The starting design was an antibody Fv modelled against a bacterial iron-binding CDGSH-type zinc finger domain. It sat mostly on the target's loops, with VL also reaching onto strands and a short helix.

Target: MKMEERTTISTYENGPFLVTGGLFRIVDADGDEFPVEKETIALCRCGASMKKPFCDGMHSKVGFRAAERSVREGA

Starting Fv: VH: EVKLLESGPGLVQPSQTLSLTCTVSGFSLTKYIVSWVRQPPGKGLEWIAAIYGKGQTNYNSALKSRLSINRDTSKSQVFLKMNSLQTEDTAIYFCTRDPNEGDLDYWGPGTMVTVSS VL: DIQMTQSPPSLSASLGDKVTITCQASQDIEFFLAWYQQKPGKAPRQLIRYTKELELGTPSRFSGSGSGRDFSFSISNVASEDIASYYCLQDTGTLTFGAGTKLEIK

All structures here are models, and each verdict reflects a predicted interface, not a measured affinity. Numbering is sequential along each chain, and residues without a VH or VL label belong to the target.

VH lay against P35, E37, M50, K51 and F54, while VL covered Y12, L18, T40 to A42 and the stretch from C55 to K61. Both chains met at K38. Each mutant was compared with the baseline, meaning the best design up to that point.

The first mutant combined VH D105E, VL Y50G and VL G93I. VH D105 had sat near the like-charged E37, VL Y50 had packed on T40 and I41 and hydrogen-bonded to the A42 backbone, and VL G93 had made a backbone hydrogen bond with D56. It was predicted to bind worse, with no reliable pose. Losing the tyrosine's packing was a plausible cause, but the mutations were not separated.

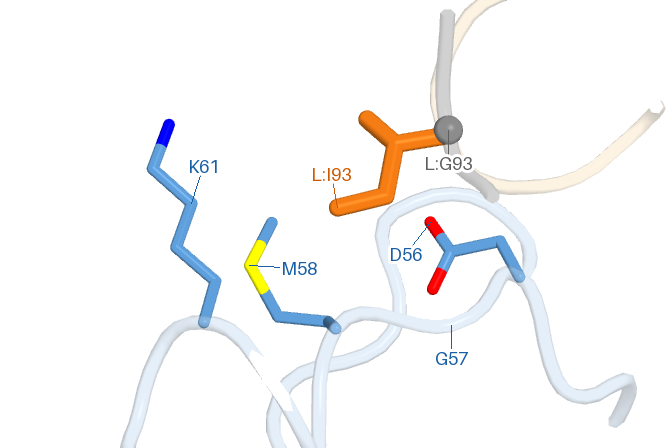
VL G93I beside target D56, G57, M58 and K61, with the old side chain gray, the new one orange and the target's residues blue. Throughout, dashed lines are the polar contacts of just the one model drawn; only those that persist from model to model count as bonds in the text.

VH Y52F, VH N58D and VL F31L came together. VH Y52 had rested on M50 and K51, VH N58 had no consistent contact, and VL F31 had covered Y12 and L18. The combination was expected to hurt, and the model could not place it confidently. Leucine may have covered that hydrophobic patch less well, though either VH mutation could have contributed.

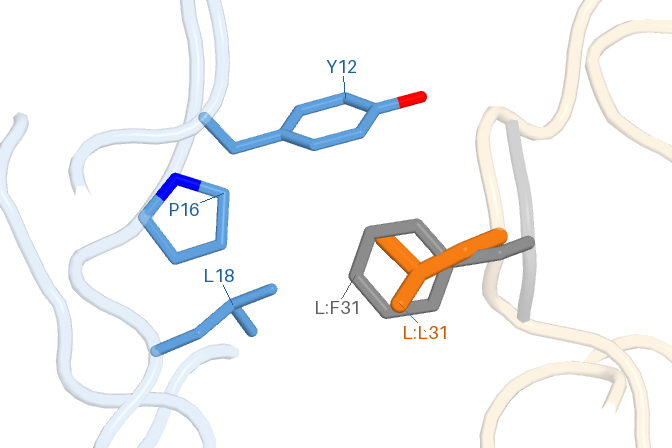
VL F31L with target Y12, P16 and L18.

VL R49W changed a framework arginine that lay against K38 and hydrogen-bonded to the T40 backbone. Predicted binding worsened, and no dependable pose emerged. A rigid indole probably could not reach the backbone as the slender, flexible arginine had.

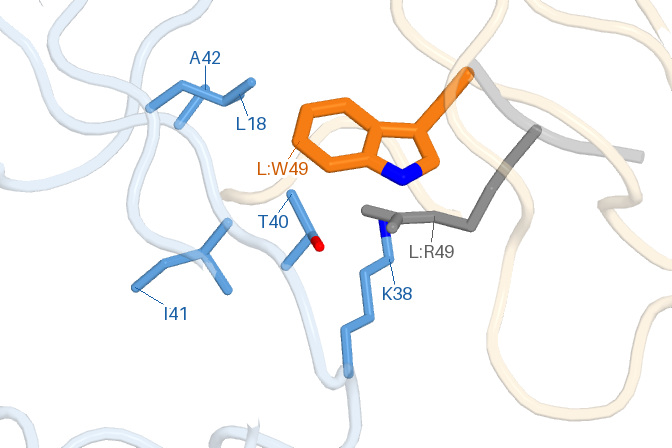
VL R49W among target L18, K38, T40, I41 and A42.

VL G93Y added a ring in CDR-L3, where glycine had offered only its backbone bond to D56. This mutant was predicted to bind better and became the baseline. Tyrosine kept that bond and packed on M58 and K61. Covering those long side chains apparently outweighed losses nearby, including the salt bridge from VL D91 to K51 and the hydrogen bond from VL T92 to K61.

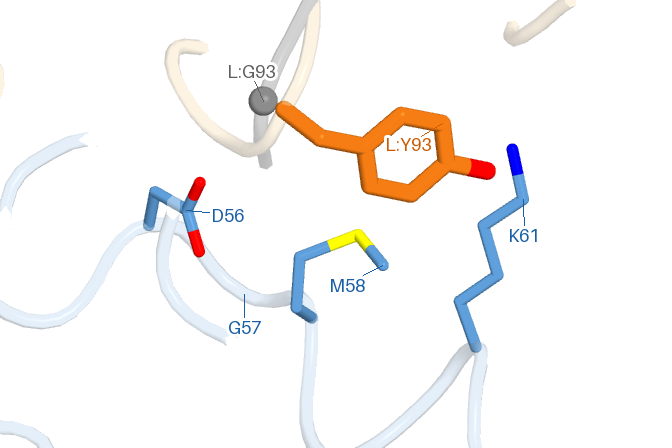
VL G93Y with target D56, G57, M58 and K61.

VL E55I replaced a CDR-L2 glutamate that formed a salt bridge with K38. The mutation was expected to hurt. No convincing pose remained, likely because isoleucine could not compensate the lysine's charge.

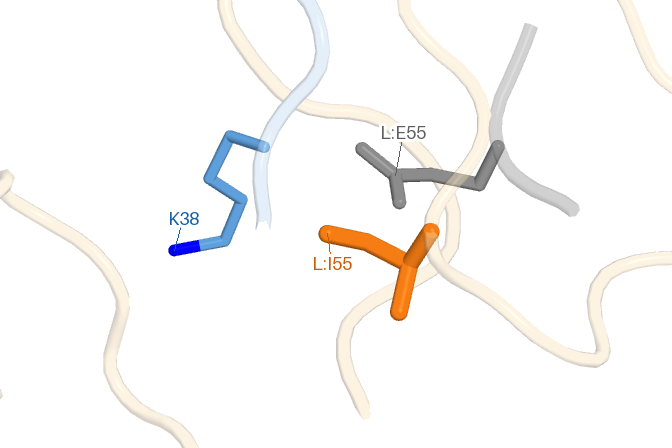
VL E55I next to target K38.

Next came VH Y32H, VH E101G and VL Y93P. VH Y32 had packed on P35 and E37 and hydrogen-bonded to E37. VH E101 had bonded to the backbone of E37 and K38 and lain against K38, I41 and F54, while VL Y93 had held D56, M58 and K61. Predicted binding was about the same, so the baseline stayed. The histidine only grazed P35 and the glycine K51, while proline packed on D56 and M58 without the backbone bond, having no amide hydrogen to donate. Gains and losses may have cancelled.

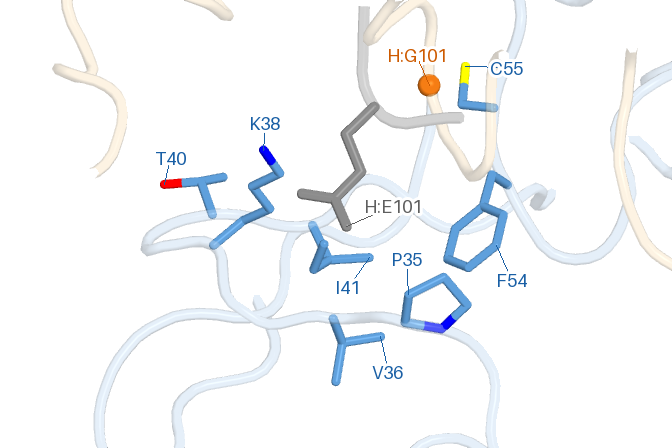
VH E101G with target P35, V36, K38, T40, I41, F54 and C55.

VH Y32H was then tried alone, replacing the CDR-H1 tyrosine that touched P35 and E37. It was expected to make little difference and was not kept. Histidine retained P35 but let go of E37, and VH D98 gained a salt bridge with K51. A smaller ring seemed sufficient here.

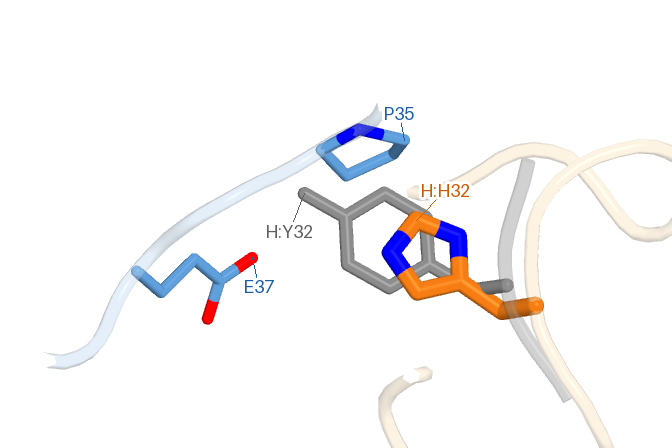
VH Y32H beside target P35 and E37.

VH Y52I swapped out the CDR-H2 ring resting on M50 and K51. The prediction hardly moved, and tyrosine stayed. Isoleucine only brushed those residues, suggesting that close packing there contributed little.

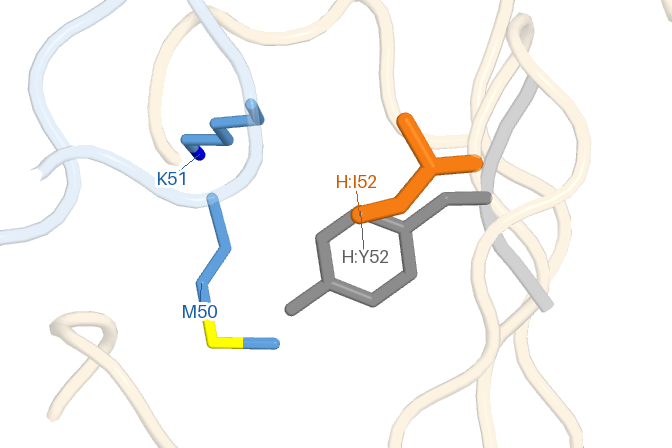
VH Y52I with target M50 and K51.

VL E55K reversed the charge of the glutamate paired with K38. This mutant was predicted to bind worse and had no trustworthy pose. Lysine facing lysine would repel, and together with the isoleucine result this pointed to a need for negative charge at this position.

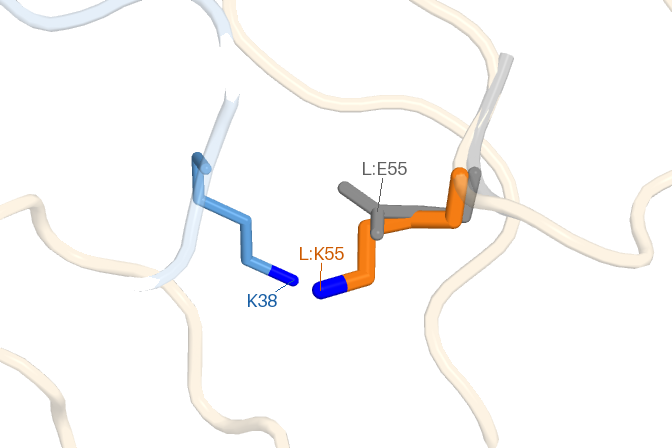
VL E55K near target K38, with the variant laid onto the earlier design's pose.

VH Y32H returned alongside VH Q56N and VH D103G. VH Y32 had contacted P35 and E37, VH Q56 had just grazed M50, and VH D103 had packed on K38 and formed a salt bridge with it. The set was expected to help, and all of it entered the baseline. Histidine sat on P35, asparagine hydrogen-bonded to the M50 backbone, and glycine made no lasting contact, while VH P99 moved against K38. Since VH Y32H alone had been neutral, the new backbone bond or a rearranged CDR-H3 seemed likelier explanations, though neither was isolated.

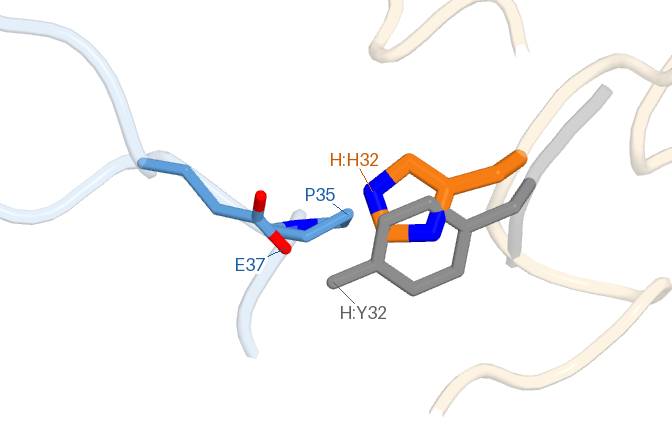
VH Y32H with target P35 and E37.

VL T92P altered a CDR-L3 threonine that lightly touched D56 and G57. Binding was predicted to be worse. Proline touched them just as lightly, and VL Y50 lost its packing on I41. The contacts gave no clear explanation, though proline may have constrained the loop beside VL Y93.

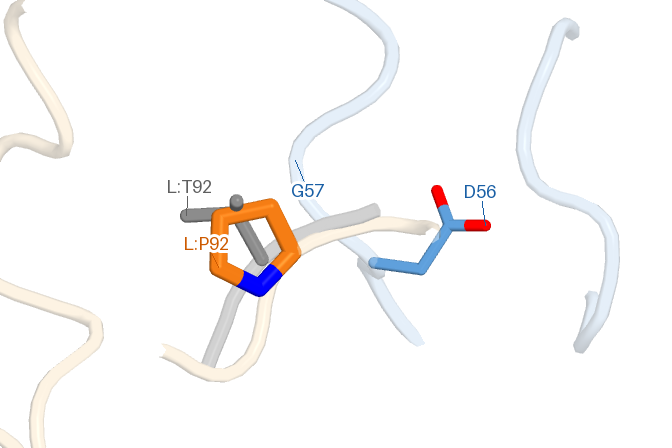
VL T92P near target D56 and G57.

VH E101G, now on its own, removed a CDR-H3 glutamate that lay against V36, K38 and I41 and bonded to the backbone of E37 and K38. The mutant was predicted to bind far better and became the baseline. Glycine merely brushed K51, but VH H32 gained a hydrogen bond to E37, VH D105 packed on K38, and VL E53 reached the E39 backbone. The glutamate may have paid more for burial beside hydrophobic residues than its bonds returned, or kept its neighbours from settling. Its earlier removal had come with VL Y93P and a different background, either of which could have masked the benefit.

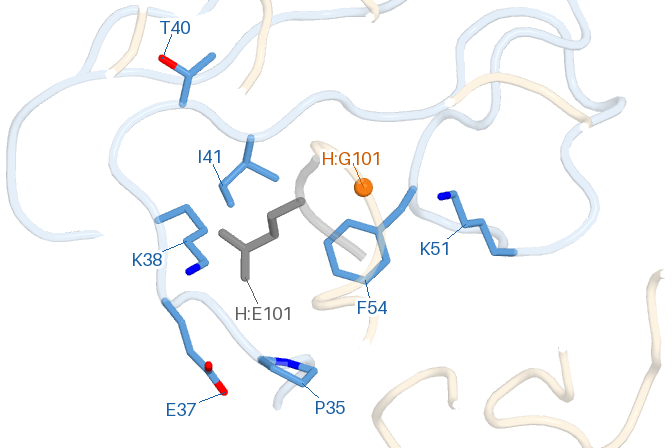
VH E101G among target P35, E37, K38, T40, I41, K51 and F54.

VL R49H shortened the framework side chain that touched K38 and bonded to the T40 backbone. It was expected to hurt. Histidine still lay against K38 but lost the backbone bond, and VH P99 shifted from K38 to E37. As with tryptophan, a ring seemed a poor substitute for arginine's reach.

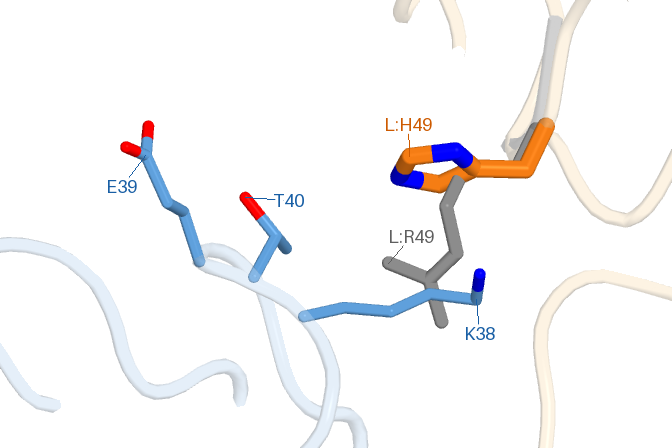
VL R49H with target K38, E39 and T40.

VL Y93K replaced the tyrosine that packed on M58 and K61 and bonded through its backbone to D56. The prediction was for worse binding. Lysine kept the D56 bond and M58 contact and reached M50, but no longer covered K61. A positive side chain probably suited that lysine's neighbourhood less well than a broad, neutral ring.

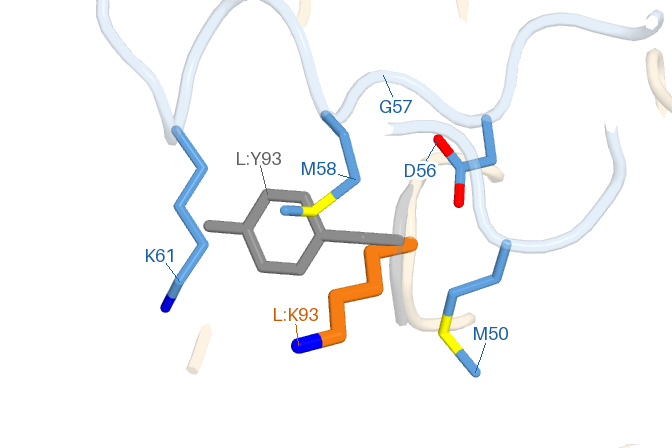
VL Y93K with target M50, D56, G57, M58 and K61.

VH N100R lengthened a CDR-H3 residue that rested on F54. This mutant was predicted to bind worse. Arginine kept F54, added packing on F34 and hydrogen-bonded to the K52 backbone, so the contacts did not explain the result. Extra positive charge near K51 and K52 may have been the cost.

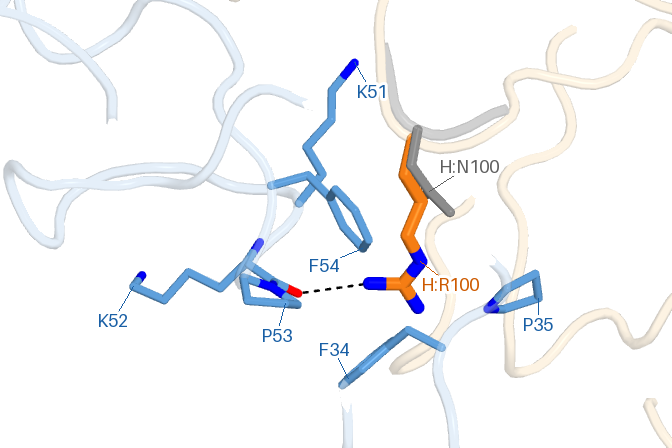
VH N100R among target F34, P35, K51, K52, P53 and F54.

VH H32Y restored the original tyrosine where histidine packed on P35 and hydrogen-bonded to E37. Predicted binding was essentially unchanged, and histidine stayed. Tyrosine made the same contacts and also packed on E37, while the salt bridge from VH D98 to K51 disappeared. Either ring appeared to serve.

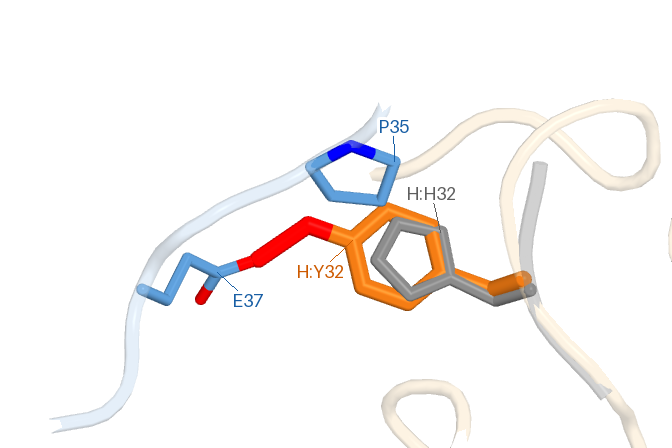
VH H32Y beside target P35 and E37.

The best design overall carried VH Y32H, Q56N, E101G and D103G, plus VL G93Y. It had a confidently modelled interface and was predicted to bind far better than the start.

Final Fv: VH: EVKLLESGPGLVQPSQTLSLTCTVSGFSLTKHIVSWVRQPPGKGLEWIAAIYGKGNTNYNSALKSRLSINRDTSKSQVFLKMNSLQTEDTAIYFCTRDPNGGGLDYWGPGTMVTVSS VL: DIQMTQSPPSLSASLGDKVTITCQASQDIEFFLAWYQQKPGKAPRQLIRYTKELELGTPSRFSGSGSGRDFSFSISNVASEDIASYYCLQDTYTLTFGAGTKLEIK

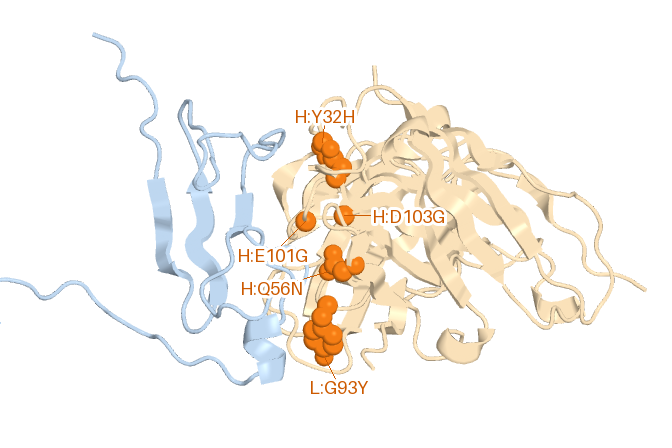
The whole final complex, with the target pale blue, the binder pale orange and side chains that differ from the start as orange spheres.

For this target, the predictions favored an acid at VL 55 to pair with K38, arginine at VL 49 to reach the T40 backbone, and tyrosine at VL 93 to cover M58 and K61 while bonding to D56. In CDR-H3 they favored glycine over glutamate at VH 101, even at the cost of direct contacts. Asparagine at VH 56 and glycine at VH 103 were supported only as part of a set. The aromatics at VL 31 and VL 50 looked worth keeping, though neither was tested alone, while VH 32 accepted histidine or tyrosine and VH 52 tolerated isoleucine. The predictions argued against losing the negative charge at VL 55, putting rings at VL 49 or proline at VL 92, and adding positive side chains at VL 93 or VH 100, close to the target's own lysines.